# Side-chain edits to a nanobody against a Devosia peroxiredoxin

The surface covered by this nanobody, on a thioredoxin-dependent peroxiredoxin from Devosia, consists of two helical segments, the loops beside them and a few strand residues. All structures and binding effects described here are computed by a model, and none is measured.

Target sequence: MTQLKIGDIAPDFTLPRDDGSTVTLSALRGQPVVIFFYPEDDSGGCTDENREFSELAADFANRDAALIGISPDDLDKHRKFRAKYGLTVPLVADPEHKAIAGFGLWQLKKLYGREFMGLVRTSFIIGADGRVAAIVRATRIKGHAAKMLEALDGVLSGGAGKARKGGSR

Starting nanobody: QVQLVESGGGLVRPGGSLRLSCAASGSISSFNGMGWYRQAPGKQRELVARITSSGRTNYADSVKGRFTISRDNAKNAVYLQMNSLKPEDTAVYYCNAVSLAPGLRTYWGQGTQVTVSS

This is the structural model for those sequences.
Amino acid sequence: MTQLKIGDIAPDFTLPRDDGSTVTLSALRGQPVVIFFYPEDDSGGCTDENREFSELAADFANRDAALIGISPDDLDKHRKFRAKYGLTVPLVADPEHKAIAGFGLWQLKKLYGREFMGLVRTSFIIGADGRVAAIVRATRIKGHAAKMLEALDGVLSGGAGKARKGGSR
Amino acid sequence: QVQLVESGGGLVRPGGSLRLSCAASGSISSFNGMGWYRQAPGKQRELVARITSSGRTNYADSVKGRFTISRDNAKNAVYLQMNSLKPEDTAVYYCNAVSLAPGLRTYWGQGTQVTVSS
Repeated sequence: MTQLKIGDIAPDFTLPRDDGSTVTLSALRGQPVVIFFYPEDDSGGCTDENREFSELAADFANRDAALIGISPDDLDKHRKFRAKYGLTVPLVADPEHKAIAGFGLWQLKKLYGREFMGLVRTSFIIGADGRVAAIVRATRIKGHAAKMLEALDGVLSGGAGKARKGGSR
Repeated sequence: QVQLVESGGGLVRPGGSLRLSCAASGSISSFNGMGWYRQAPGKQRELVARITSSGRTNYADSVKGRFTISRDNAKNAVYLQMNSLKPEDTAVYYCNAVSLAPGLRTYWGQGTQVTVSS
């Protein structure tokens, strides 16, 4: 499976979101884009994740970063999810797995000894130039939104050259 | 409901200048970013310049040093000063505005033609 790497141009997409409009990644150039991919609306962990991102939405906006959530759920499920929990993060519907597969996140998974295809929970920062600036696997849900805000600050502090990204600490 | 209207396009000789204006029907102070994209025949739409509400700017490499973006919140307008124009700058120029919170919203103008030709 081909994985995106830091520096790669992120695959473009145009997908519907919960308010009836569309999101096109290439139309968000000139500012960072934070994308969190999650498997399913209204599941315990994914609900907590979406709440935590919603709580920090103003902090991402203060850094001029767009913030979006993407899952395989359809628009109707996204609208119900937003209404049920008062979410403020844009929810992008990807039932055909266009962005999910393009970002390399539709993979074979195991649960209770059974194998099935599913989404690997991963978050990305796409730089103002459309290139992948950070990739963060969401192994723990609690605190993941704050971790992404810290990652964004790291990307922004390195914006002048990028030559030292990941250097000595 | 926000409408964006571009003006100032036209035909200009290489080395010339144009100033594009984008007027918004609502207050632009509510947008986190406003800017200009362009699309040449047979090419994808690309960012030209963006300015945030805090005044931070971002330019495509191909226009740095030649183009300057500015915003005037009192007039609800964003401007693109284009100097030292080249034939490669020929495109339809689109005004774009983005509100990042609450929720992401984007708006586009209808476009204005810029043609750089001798």

Numbering is sequential along each chain and follows no antibody scheme. In the starting model, framework residues Y37, L47 and W108 of the binder lie against target A27 and R29. CDR2 faces target R29, G30 and D64, with binder R56 forming a salt bridge to D64, while CDR3 reaches target R17, L28, A61 and D64 to A66. Every edit is made in the binder, and each mutant is compared with the parent sequence, meaning the best design up to that point.

## 1. R50Q

Binder R50, in CDR2, hydrogen-bonds to the backbone of target R29 and rests against G30. With glutamine in its place, predicted affinity is far lower. The model finds no reliable binding arrangement, so new contacts cannot be assigned. This parent may depend on arginine's reach to the target loop.

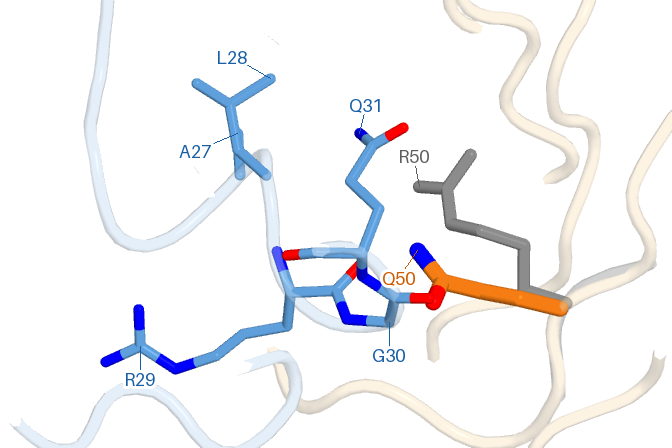
R50Q laid onto the parent's pose near target A27 to Q31, with the old side chain gray, the new one orange and target residues blue. Only one of the repeated predictions is pictured each time, with dashes for its possible hydrogen bonds; the discussion ignores those that don't recur across predictions.

## 2. V98I/T106Q

In CDR3, V98 grazes target Q31 and T106 grazes target L28. The double mutant is a better predicted binder and becomes the parent sequence. I98 now lightly touches target L28 as well as Q31, and Q106 brushes A27 and L28. Binder R50 gains contact with target Q31, while binder W108 leaves A27. The longer side chains may fill space around L28, but neither can be credited alone.

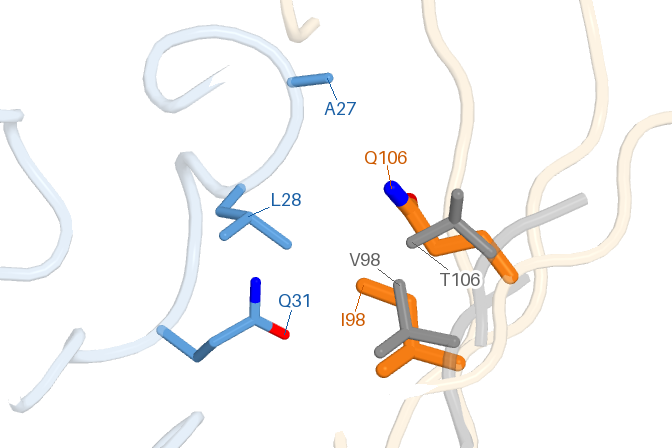
V98I/T106Q beside target A27, L28 and Q31.

## 3. R50S/N58Q

Binder R50 bonds to the target R29 backbone and contacts G30 and Q31; its CDR2 neighbor N58 also lies on G30. The predicted effect of replacing both is strongly negative. No dependable pose emerges. Loss of arginine is a plausible cause, given mutant 1, although Q58 may contribute.

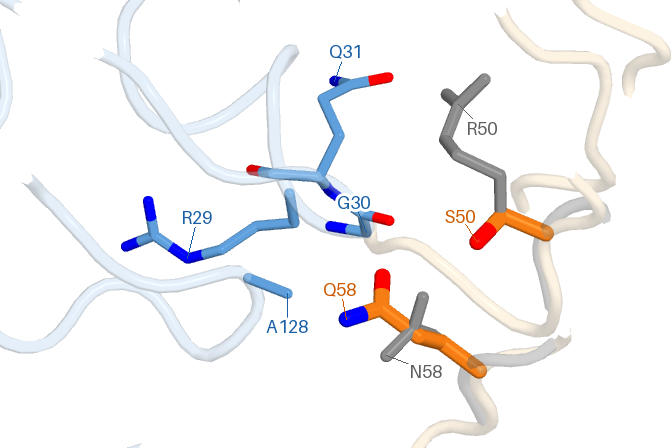
R50S/N58Q laid onto the parent's pose near target R29, G30, Q31 and A128.

## 4. N58R

Here binder N58, which covers target G30, is changed alone. Arginine is computed to be highly unfavorable. The complex cannot be modelled with confidence, so any explanation is tentative: a long cation may fit poorly near target R29 and binder R50, both already positive.

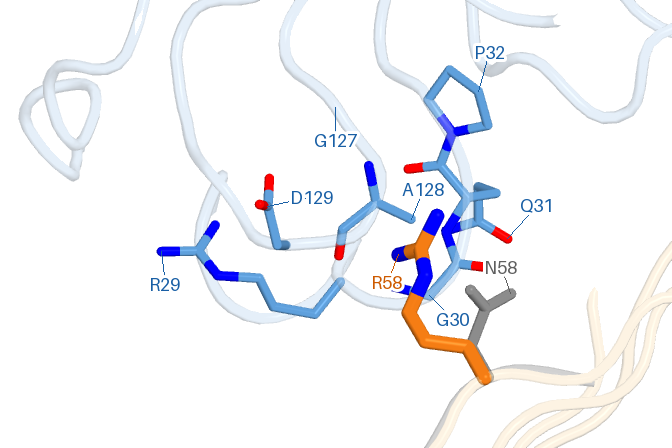
N58R laid onto the parent's pose near target R29 to P32 and G127 to D129.

## 5. I98Y/L104V

Within CDR3, I98 skims target L28 and Q31, while L104 leans on L28 and makes a backbone hydrogen bond to target R17. This mutant is far inferior by the score, and its placement on the target is uncertain. Tyrosine could crowd the interface, or the shorter, branched valine could weaken packing on L28; the two effects cannot be separated.

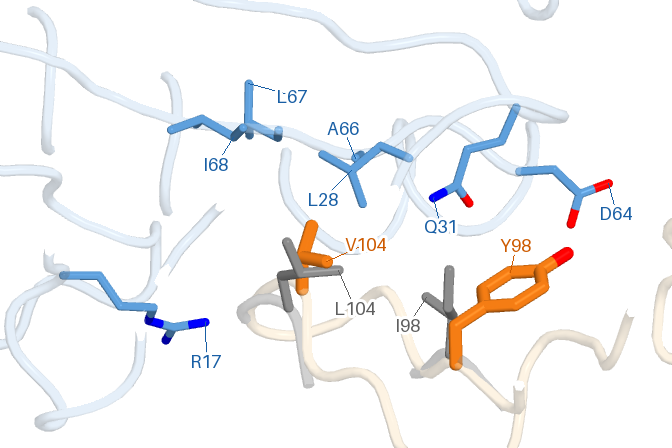
I98Y/L104V with target R17, L28, Q31, D64 and A66 to I68.

## 6. A101Y

Binder A101, in CDR3, only just reaches A57, A58 and A61 on a target helix. Tyrosine gives a higher predicted affinity, and the edit enters the parent sequence. Its ring lies against target A57 and A58, and binder W108 regains A27. Alanines leave a flat, nonpolar helix face, which an aromatic ring probably covers better than a methyl group can.

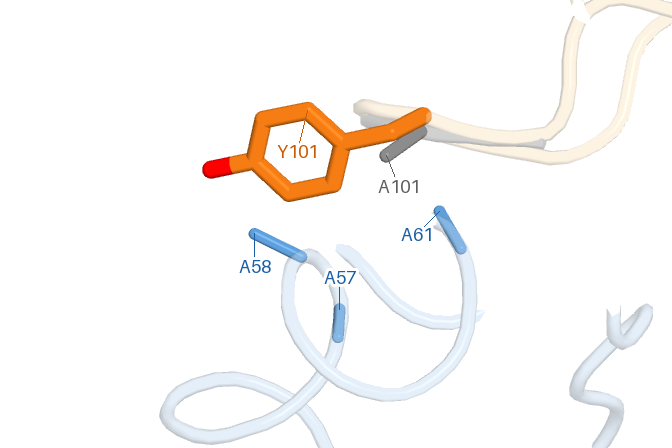
A101Y beside target A57, A58 and A61.

## 7. S54R

S54, in CDR2, makes marginal contact with target D64. The predicted effect of arginine is neutral, and the parent is retained. R54 forms a salt bridge with D64, touches target N62 and hydrogen-bonds to its backbone. Meanwhile binder Q106 and W108 lose their packing on target L28 and A27. These losses, or the cost of stripping water from charged groups, may cancel the gain.

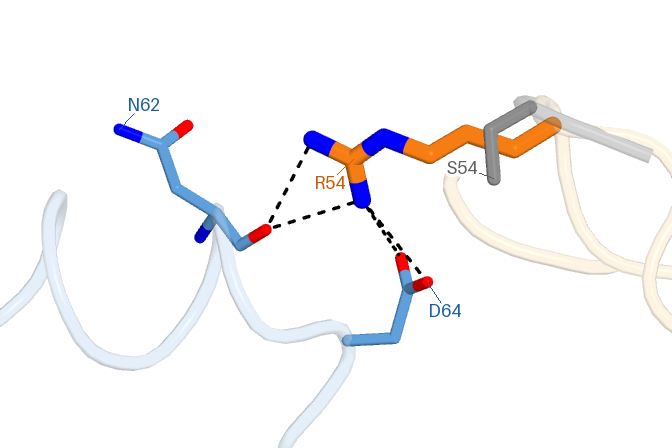
S54R beside target N62 and D64.

## 8. L100H/Y101H

Binder L100 nestles among target A61, D64, A65 and A66, and Y101 covers A57 and A58. With histidine at both CDR3 positions, the design is a much poorer predicted binder. Both keep those partners, and H100 adds a hydrogen bond to target Q31. Binder N32 gains a bond to the target A61 backbone, but R50 loses its bond to R29 and Q106 leaves L28. Polar imidazoles probably suit this alanine-rich surface poorly, though the share of each edit is unknown.

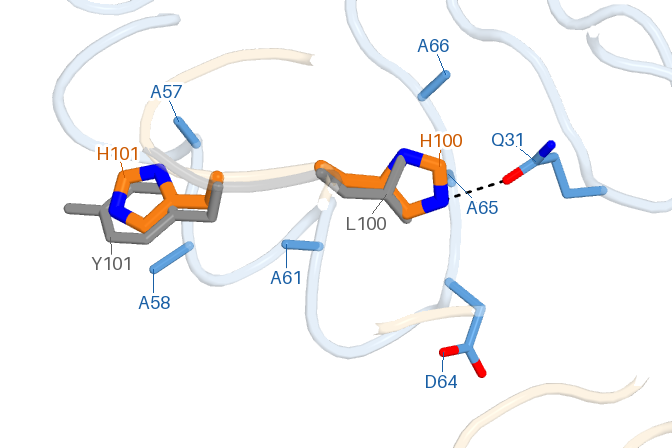
L100H/Y101H with target Q31, A57, A58, A61 and D64 to A66.

## 9. Y101N

This edit replaces only the binder tyrosine that spans target A57 and A58. Predicted affinity is lower. N101 reaches A58 alone, and binder Q106 and W108 slip from target L28 and A27, although binder N32 bonds to the A61 backbone. Together with the alanine result, this suggests that the helix favors a broad, largely nonpolar side chain.

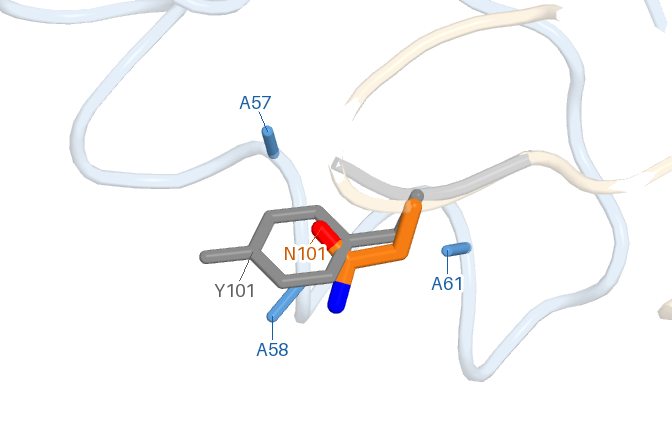
Y101N beside target A57, A58 and A61.

## 10. T52Y

T52, in CDR2, sits against target D64. The tyrosine mutant is inferior by the score. Y52 keeps D64, adds target Q31 and hydrogen-bonds to the G30 backbone, while binder R50 gains a bond to Q31. The contacts do not account for this result.

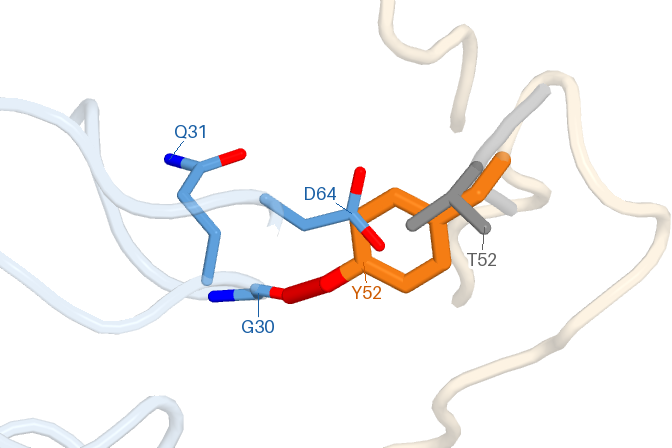
T52Y beside target G30, Q31 and D64.

## 11. N58F

Binder N58, still resting on target G30, is changed to phenylalanine. The edit is computed to be favorable and joins the parent sequence. F58 retains G30 and extends to A128 and D129 in another target loop. Glycine leaves the backbone exposed, and a flat, uncharged ring can probably lie across it and span both loops, whereas the flexible, charged arginine may not settle there.

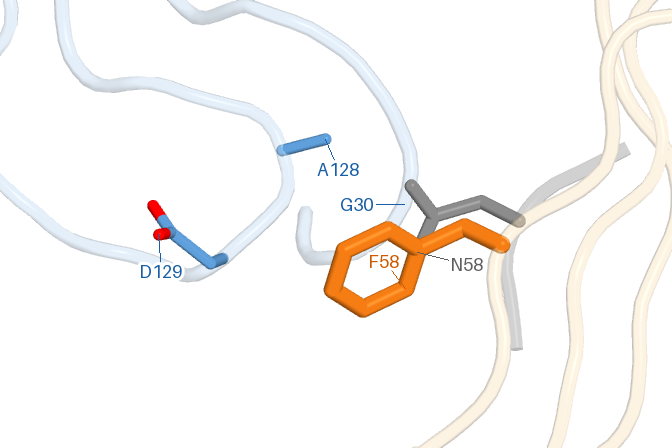
N58F beside target G30, A128 and D129.

## 12. N32H/F58L

N32, in CDR1, lies at the fringe of target A61 and D64, while F58 spans target G30, A128 and D129. Predicted affinity is much lower for this pair. H32 meets A61, and L58 contacts R29 and G30 but misses A128 and D129. Binder Y37 also loses its bond to the target R29 backbone. Removing the ring is a likely contributor, but H32 cannot be excluded.

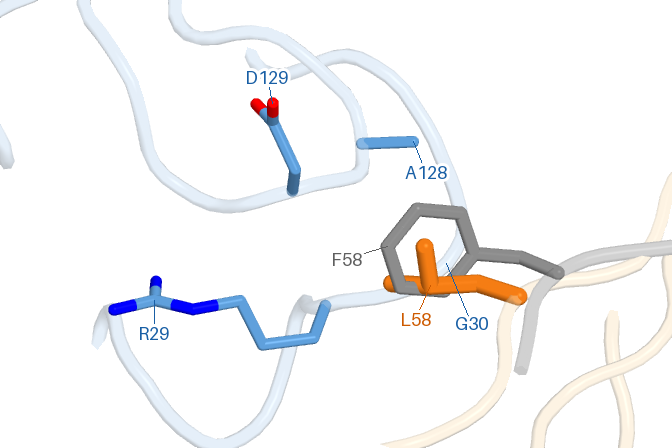
F58L beside target R29, G30, A128 and D129.

## 13. S54R

The edit recurs in a parent carrying F58, where binder S54 hydrogen-bonds to target D64. Predicted affinity is essentially unchanged, so serine stays. R54 merely brushes target N62, R63 and D64, and binder Q106 loses its packing on target L28. With or without a salt bridge, arginine appears to add little here.

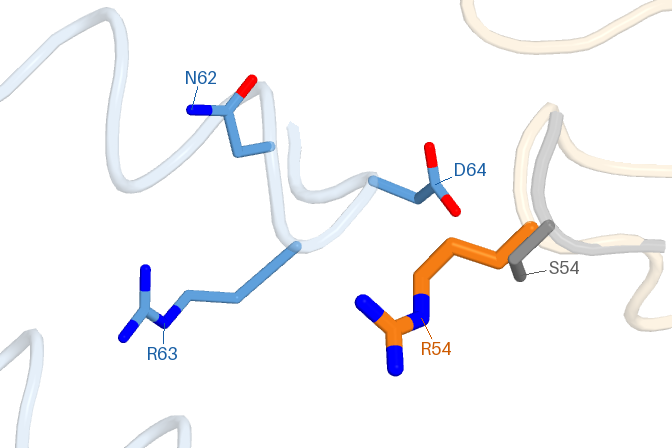
S54R beside target N62, R63 and D64.

## 14. Q106E

Binder Q106, in CDR3, rests on target L28. Glutamate is equivalent by the score and is not carried forward. E106 touches target A27 and L28 only lightly, which suggests a peripheral position where the charge can remain in water.

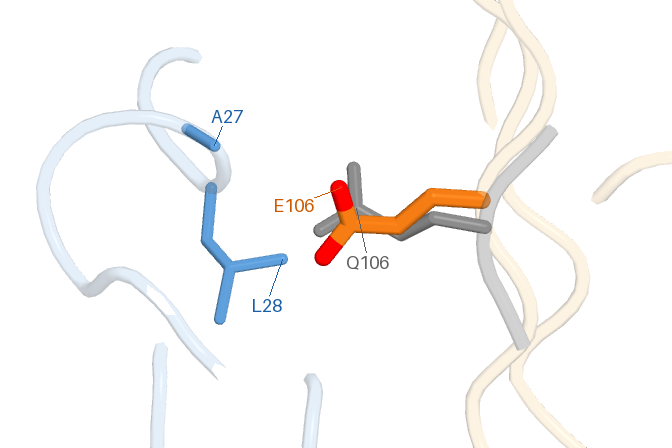
Q106E beside target A27 and L28.

## 15. R50T

Binder R50 still bonds to the target R29 backbone and contacts G30 and Q31. The predicted effect of threonine is negligible, and the parent stands. T50 keeps only G30, while binder Q106 gains a bond to the target A27 backbone. Arginine is therefore not indispensable in the model. F58 may now secure this loop, or threonine may fit where glutamine and serine did not; these mutants cannot distinguish the two explanations.

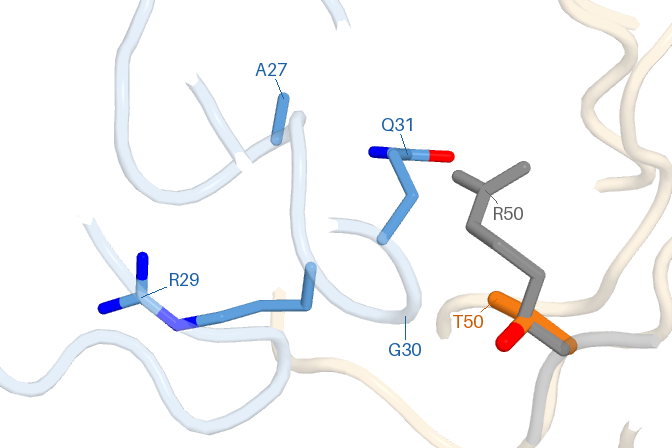
R50T beside target A27, R29, G30 and Q31.

## The resulting design

The best design is mutant 11, carrying N58F/V98I/A101Y/T106Q. It is a far better predicted binder than the starting nanobody, and its interface is modelled with confidence.

Final sequence: QVQLVESGGGLVRPGGSLRLSCAASGSISSFNGMGWYRQAPGKQRELVARITSSGRTFYADSVKGRFTISRDNAKNAVYLQMNSLKPEDTAVYYCNAISLYPGLRQYWGQGTQVTVSS

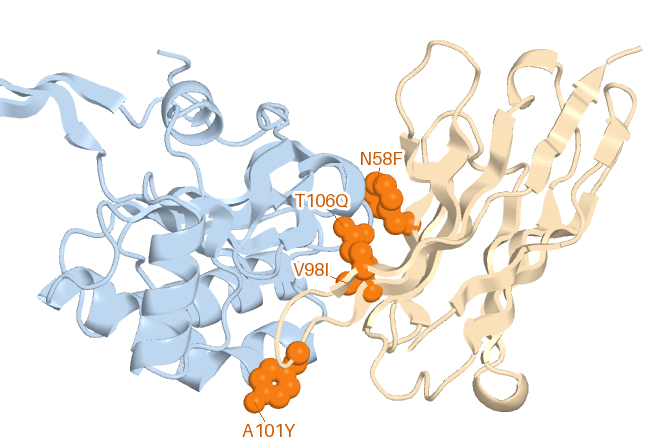
The whole final complex, with the target pale blue, the binder pale orange and side chains that differ from the start as orange spheres.

## What the target wants from a binder

The predictions favor aromatic cover over small target residues: phenylalanine at binder position 58, across target G30, A128 and D129, and tyrosine at 101, on target A57 and A58. They also favor I98 and Q106 as a pair near target L28, with glutamate tolerated at 106.

The modelled interface further rests on binder L100 in the patch around target A61 and A65, and on L104 against L28. Both are best left as leucine, although neither was edited alone. Binder Y37, L47 and W108 hold target A27 and R29 and remain untested. Position 50 suits arginine, or threonine in the F58 background, and the small polar T52 and S54 suffice beside target D64.

The predictions disfavor arginine at 58, tyrosine at 52, asparagine at 101 and, at least before F58 is present, glutamine at 50. They also disfavor the pairs R50S/N58Q, I98Y/L104V, L100H/Y101H and N32H/F58L. Extra hydrogen bonds or salt bridges do not by themselves raise predicted affinity on this surface, where the clearest gains come from rings laid over alanine and glycine.